Student: The target is an LRAT domain-containing protein from Viridibacillus.

Target sequence: MAFNNPSWRRFISAHLLKHVEPIAGSIVYCKLLGLPNTIIGSPDHTGIYVGNRRIIELNGNEKIIEVGYYNFLNGSSVRSGTELYVACDMNGNVLHDPAIAKRAIAARNTHNGYHLIRNNCHMFTSRCIKGTNNDPLDATFLNVERNIKRHFGVPAISWRTVKQ

Starting nanobody: EVQLLESGGGLVQPGGSLRLSCAASGRTFGITSMAWFRQAPGKERELVSEIFRNGITIYADSVKGRFTISRDNSKNTLYLQMNSLKPEDTAVYYCNAFDRVGGISIDYWGQGTLVTVSS

The predicted pose of the binder on its target:
Amino acid sequence: MAFNNPSWRRFISAHLLKHVEPIAGSIVYCKLLGLPNTIIGSPDHTGIYVGNRRIIELNGNEKIIEVGYYNFLNGSSVRSGTELYVACDMNGNVLHDPAIAKRAIAARNTHNGYHLIRNNCHMFTSRCIKGTNNDPLDATFLNVERNIKRHFGVPAISWRTVKQ
Amino acid sequence: EVQLLESGGGLVQPGGSLRLSCAASGRTFGITSMAWFRQAPGKERELVSEIFRNGITIYADSVKGRFTISRDNSKNTLYLQMNSLKPEDTAVYYCNAFDRVGGISIDYWGQGTLVTVSS
Repeated sequence: MAFNNPSWRRFISAHLLKHVEPIAGSIVYCKLLGLPNTIIGSPDHTGIYVGNRRIIELNGNEKIIEVGYYNFLNGSSVRSGTELYVACDMNGNVLHDPAIAKRAIAARNTHNGYHLIRNNCHMFTSRCIKGTNNDPLDATFLNVERNIKRHFGVPAISWRTVKQ
Repeated sequence: EVQLLESGGGLVQPGGSLRLSCAASGRTFGITSMAWFRQAPGKERELVSEIFRNGITIYADSVKGRFTISRDNSKNTLYLQMNSLKPEDTAVYYCNAFDRVGGISIDYWGQGTLVTVSS
């Protein structure tokens, strides 16, 4: 109990903060219709916040584009259009790294590269976090979450609602 | 609150087999998937295989056809059957349990078990 009890920290964090302002280089997501975010294989949609209420994402047409909150939440018929979430540590501090934003910005308006990436928004999001080439295992939201935890050196993250 | 204990690592010759086990205990209610990761010296920890609550499995390309992940829900135990082992499979293998409840995403990790494949 004295050390490193993630369940205890999870409990406290869930009750302390509800809405936060994202910071450039943070990771955001929105829910897709019909699936809770706890279901395996959920195609929740992720992107990179780059400041000034702008998000860079890989969309369903395999293009890396910059959008505002409305278009991120409503960019396809399957997006919920409601809540925008940002990854925080268990104390409610927004996890952010300017290098993540820079990689997302550098990728804007490019095609997915040679052999690859026909995949989904999560693979793009993980590339920005990791700074590496595509990994097919990064196609899931769960692996985006793992990559965030690994990059920031935290055992847990809390998804907090973004003040719109 | 979830404790993971790996076993089954050791020294084996190329072409050999090993079976890793991971016993899970504690509050396992919220676990949505369990996985095996490995970390070779000087390399980043990488996902080897994952099994989800609904039974779907995934494998890294480097182990497909050679490794099989499975679980025994009655014993809360995760297994990794490793066949046709190669020197490149030498690593510390970690058991992982992924818990998602109430907007919180958390990983639990075991201590790891060493697998050495050498002639």

Tutor: The structures and binding effects are all computed rather than measured, so they may be mistaken.

Student: True or false: a binder with D99→S, I104→V, S105→T and I106→R in CDR3 would outperform the starting design, our baseline.

Tutor: False, it is predicted to underperform. Binder S105 hydrogen-bonds to target E145 and K149 and pairs backbones with I157. Its neighbours I104 and I106 rest on target M90 and A156, while D99 has no lasting contact. The variant cannot be placed reliably, so no single substitution takes the blame.

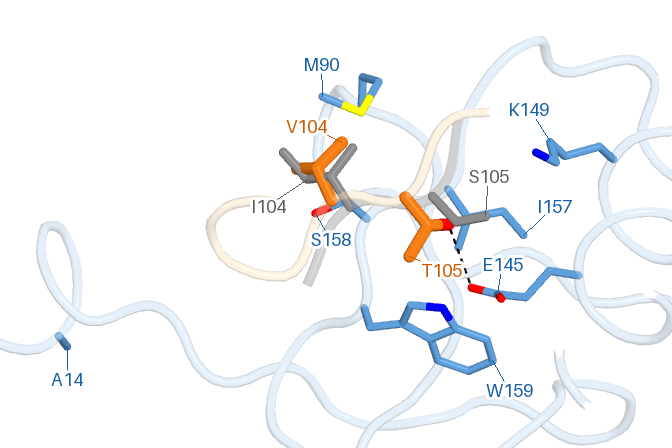
S105→T and I104→V near target M90, E145, K149 and I157, with old side chains gray, new ones orange and target residues blue. Each close-up shows one of several predicted models, with close polar atoms joined by dashes; a bond that most other predictions lack is treated as absent in the text.

Student: True or false: I58→N and Y59→M in CDR2, with I106→L, make a weaker binder.

Tutor: True, predicted binding weakens. Binder I58 and Y59 only graze target L137, and leucine keeps the side chain by target A156 hydrophobic. No dependable pose emerges, and those modest contacts don't explain why.

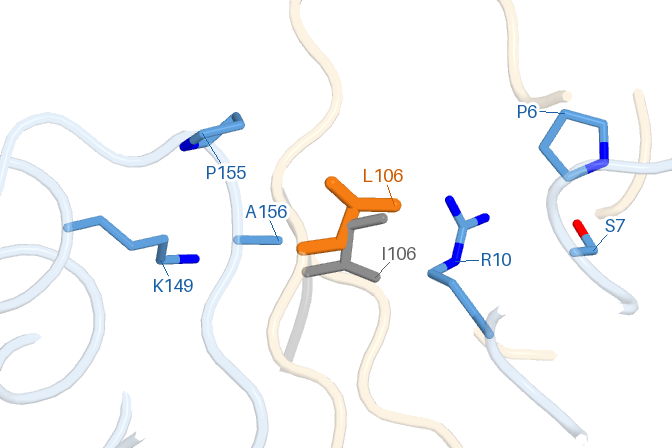
I106→L beside target P155 and A156.

Student: In the model, do T32→F, R53→V, N96→L and Y108→Q tighten or loosen the complex?

Tutor: They loosen it greatly, leaving the pose uncertain. Leucine cannot make binder N96's hydrogen bond to target R146, but the other substitutions could matter too. In the baseline, T32 and R53 brush target L142 and I40, and Y108 makes no steady contact.

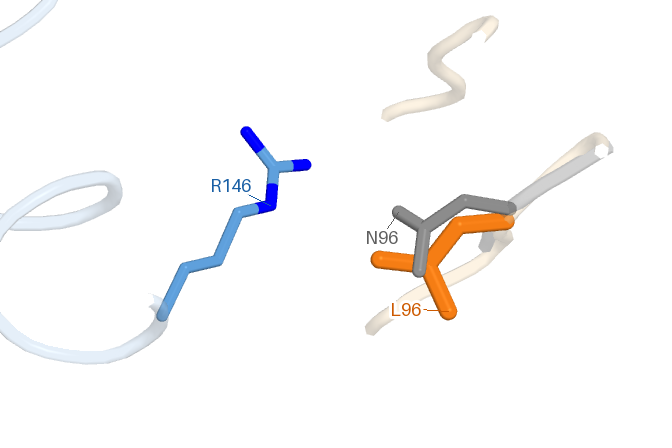
N96→L near target R146, laid onto the baseline pose.

Student: Do N96→W, D99→E, R100→Y and G103→S make the binder stickier?

Tutor: No, far less sticky by prediction, with no reliable pose. Binder R100 lies against target F141 and forms a salt bridge with E145, which uncharged tyrosine cannot do. Tryptophan might also crowd target R146, but this round cannot separate the causes.

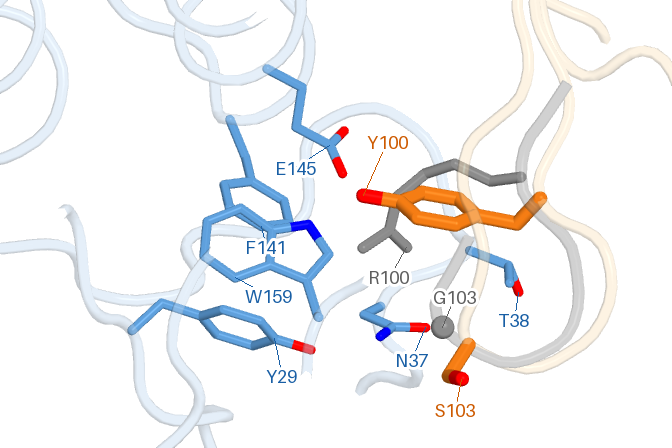
R100→Y and G103→S on the baseline pose, near target F141, E145 and W159.

Student: True or false: the G103→M variant would outperform the baseline.

Tutor: True, it is predicted to, and it becomes the baseline. Glycine at this CDR3 position offers only a backbone hydrogen bond to target W159. Methionine keeps that bond and nestles against target Y29, K31, Y85 and W159. Its flexible, nonpolar side chain suits aromatic rings and lysine's hydrocarbon stem, which probably explains the gain. The pose also shifts, adding packing of binder I104 on target I12 and binder D107 on target K149.

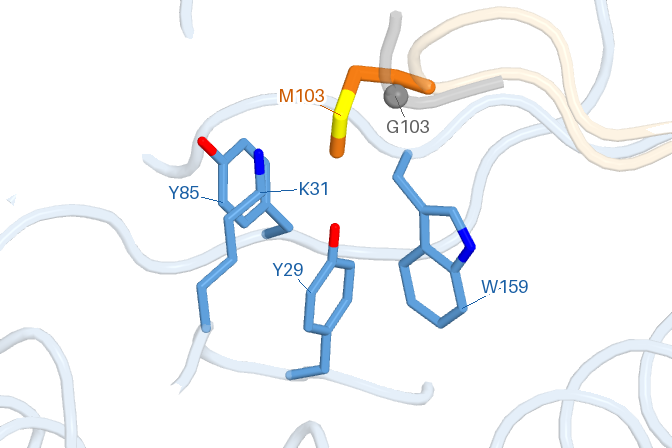
G103→M among target Y29, K31, Y85 and W159.

Student: True or false: F52→V, R100→S, V101→H and S105→W weaken binding.

Tutor: True, predicted binding is far weaker, and the binder has no clear placement. Serine cannot keep the salt bridge to target E145, and valine offers target I40 less surface. Tryptophan may also be too large for binder S105's niche by target E145, K149 and I157.

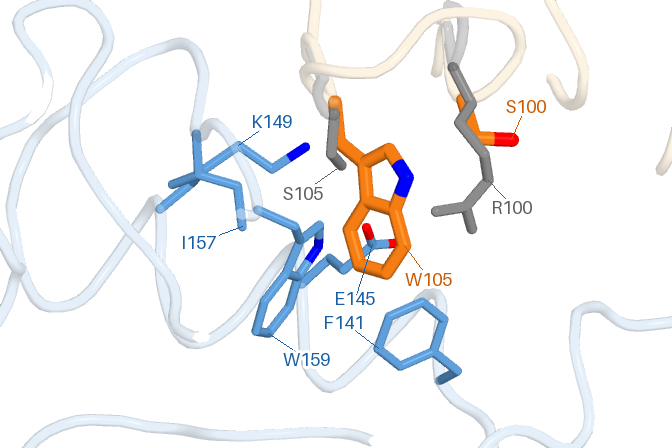
S105→W and R100→S on the baseline pose, near target F141, E145, K149 and I157.

Student: Do F52→P, I106→M and Y108→A tighten or loosen the modelled complex?

Tutor: They loosen it. Methionine still meets target A156, and binder position 108 stays out of steady contact, but proline loses the phenylalanine's packing against target I40. As the pose shifts, binder D107 loses its salt bridge to target R146, and binder S105 a backbone hydrogen bond to target K149. Any of these losses could contribute.

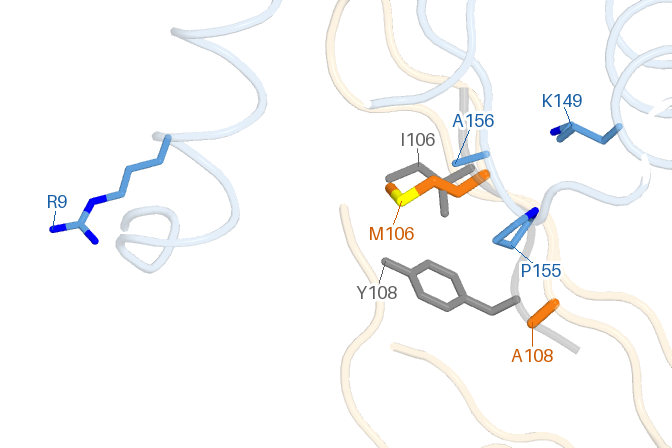
I106→M and Y108→A, with target R9, K149, P155 and A156.

Student: Does N96→I make the binder stickier?

Tutor: No, about equally sticky in the model, so the baseline keeps N96. The hydrogen bond to target R146 disappears, suggesting it is dispensable. A shifted pose trades other contacts: binder F98 moves from target L142 to R146 and binder I104 gains target S158, while framework residues F37 and L47 lose their packing.

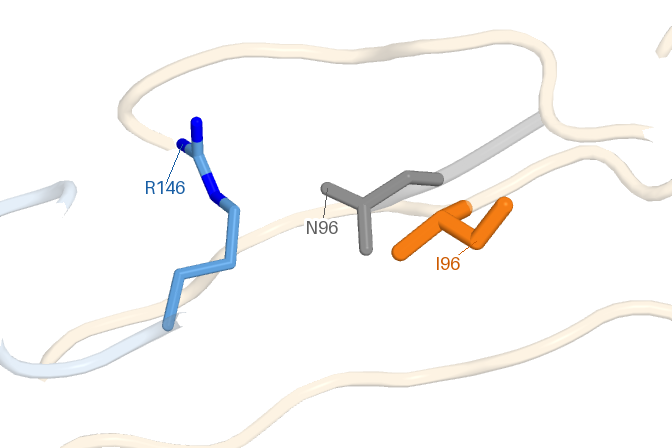
N96→I beside target R146.

Student: True or false: a variant with R27→Y, Y59→F, F98→Y and R100→L would outperform the baseline.

Tutor: False, it is predicted to fall far short. Binder Y98 stays on target L142 and adds a hydrogen bond to E145, but binder L100 only skims target N37 and E145, giving up the salt bridge and the F141 packing. That loss is a plausible cause, though not an isolated one. Binder Y27 and F59 make no lasting contacts.

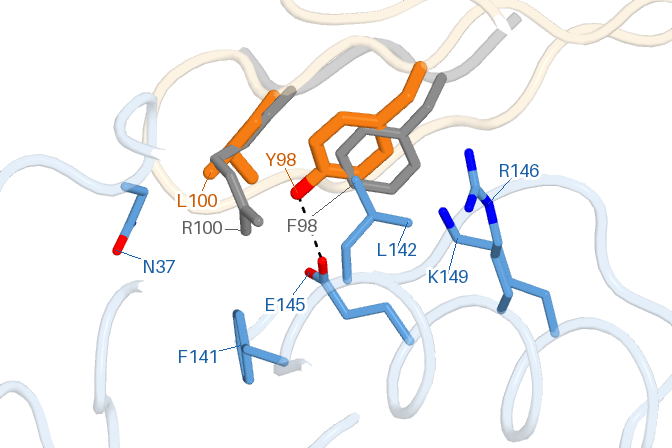
F98→Y and R100→L near target N37, F141, L142 and E145.

Student: True or false: F52→I, F98→K and I106→L make a weaker binder.

Tutor: True, far weaker by prediction, with no trustworthy pose. The binder loses the rings that lie against target I40 and L142. Lysine also brings positive charge near target R146, which may repel it.

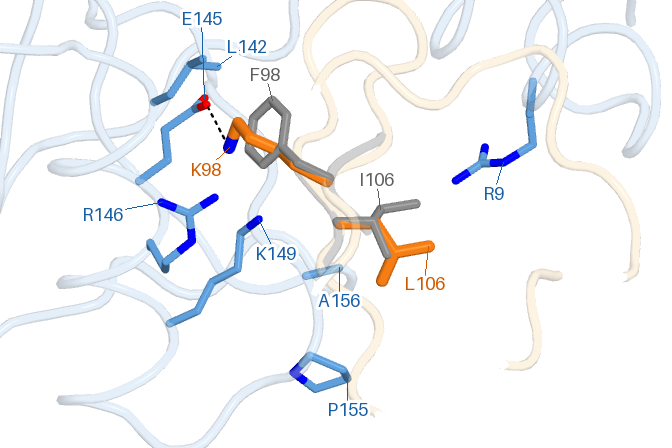
F98→K and I106→L near target L142, R146 and A156.

Student: In the model, do R27→K, F98→L and R100→E tighten or loosen the complex?

Tutor: They tighten it, and all three enter the baseline. Binder L98 fits against both target L142 and R146, and binder S33 gains a hydrogen bond to that arginine. Binder E100 leans on target L142 but puts like charge beside E145, and binder S105 loses its backbone bond to target K149. Binder K27 has no steady contact. Better packing on this target helix may outweigh the costs, and the salt bridge from position 100 appears not to be essential.

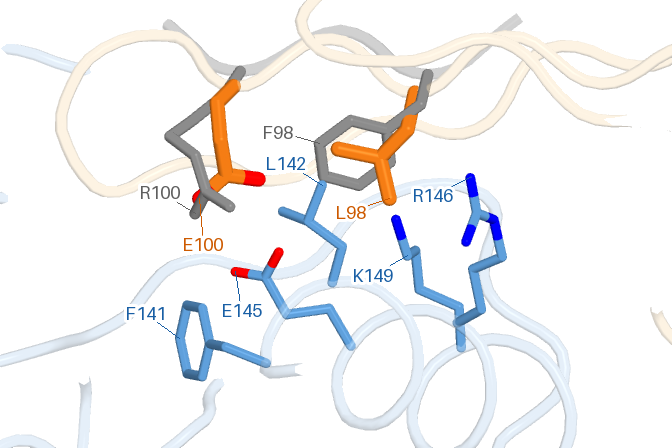
F98→L and R100→E near target L142, E145 and R146.

Student: Does E50→W make the binder stickier?

Tutor: No, it is predicted to be far less sticky, with no convincing pose. E50, in the binder's CDR2, forms a salt bridge with target R146. Tryptophan removes the charge and adds bulk, and either could account for the damage.

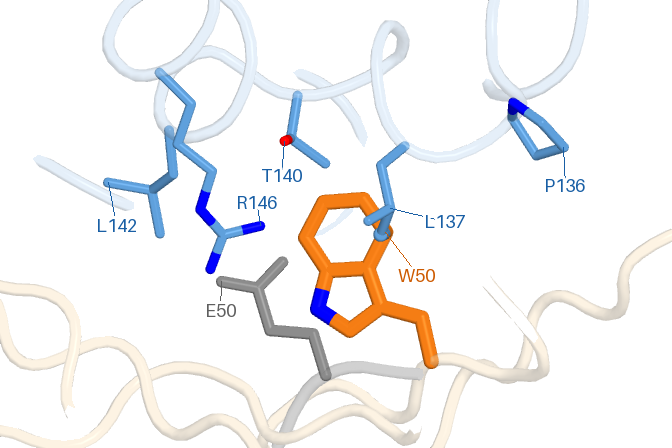
E50→W near target L137, L142 and R146.

Student: True or false: the L98→H variant would outperform the baseline.

Tutor: False, it underperforms in the model. Histidine still touches target L142 but no longer packs against R146, and binder E100 loses its packing on target L142. A polar ring probably suits this patch less well than nonpolar leucine.

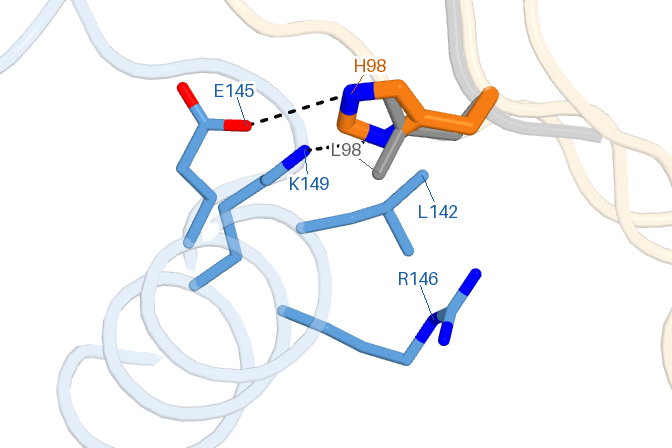
L98→H beside target L142 and R146.

Student: True or false: G30→N and S33→A in CDR1, with E100→R and I106→R, weaken binding.

Tutor: False, predicted binding strengthens, and all four are carried forward. Binder R100 rests on target L142 and E145, replacing like-charge proximity with a salt bridge. That plausibly outweighs the hydrogen bond to target R146 lost with binder S33, though the round isolates nothing. Binder R106 keeps the contact with target A156, and binder N30 has no lasting partner.

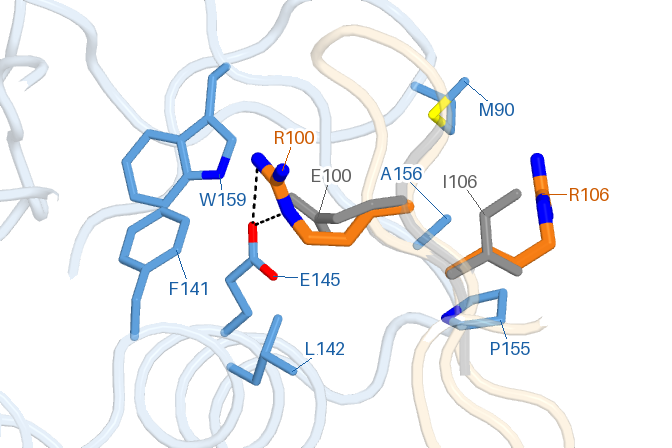
E100→R and I106→R near target L142, E145 and A156.

Student: Do A35→G, Y59→T, R100→L and D107→Y tighten or loosen the modelled complex?

Tutor: They loosen it greatly, and no reliable pose remains. Binder A35 and Y59 have only glancing contacts, but R100 and D107 form salt bridges with target E145 and K149, and D107 also pairs backbones with target P155. Removing both charges is a likely contributor.

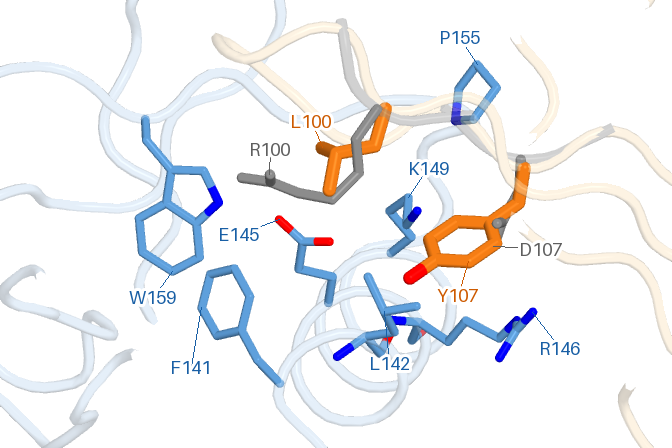
D107→Y and R100→L on the baseline pose, near target E145, K149 and P155.

Student: Which design comes out best overall?

Tutor: The one carrying R27→K, G30→N, S33→A, F98→L, G103→M and I106→R, with R100 restored. It is predicted to bind far better than the start, with moderate confidence in its interface.

Final sequence: EVQLLESGGGLVQPGGSLRLSCAASGKTFNITAMAWFRQAPGKERELVSEIFRNGITIYADSVKGRFTISRDNSKNTLYLQMNSLKPEDTAVYYCNALDRVGMISRDYWGQGTLVTVSS

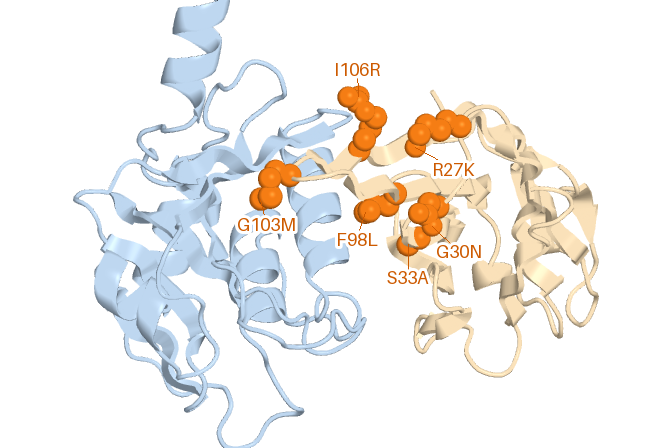
The whole final complex, with the target pale blue, the binder pale orange and side chains that differ from the start as orange spheres.

Student: What does this target want from a binder?

Tutor: The predictions favor complementary charges along the target helix: binder E50 facing target R146, R100 facing E145, and D107 facing K149. They favor hydrophobic packing nearby, with binder L98 on target L142 and R146, and aromatic F52 on target I39 and L142.

The binder's CDR3 also pairs backbones with target W159, I157 and P155 through positions 103, 105 and 107. Methionine at 103, reaching the target's aromatic cluster, is the one gain traced to a single substitution. Small, polar S105 looks worth keeping, while position 106 can carry isoleucine or arginine, and 96 tolerates isoleucine.

The predictions argue directly against tryptophan at binder position 50 and histidine at 98. They also discourage replacing F52, S105 or D107, or putting an uncharged residue at 100, although that evidence comes only from combined substitutions.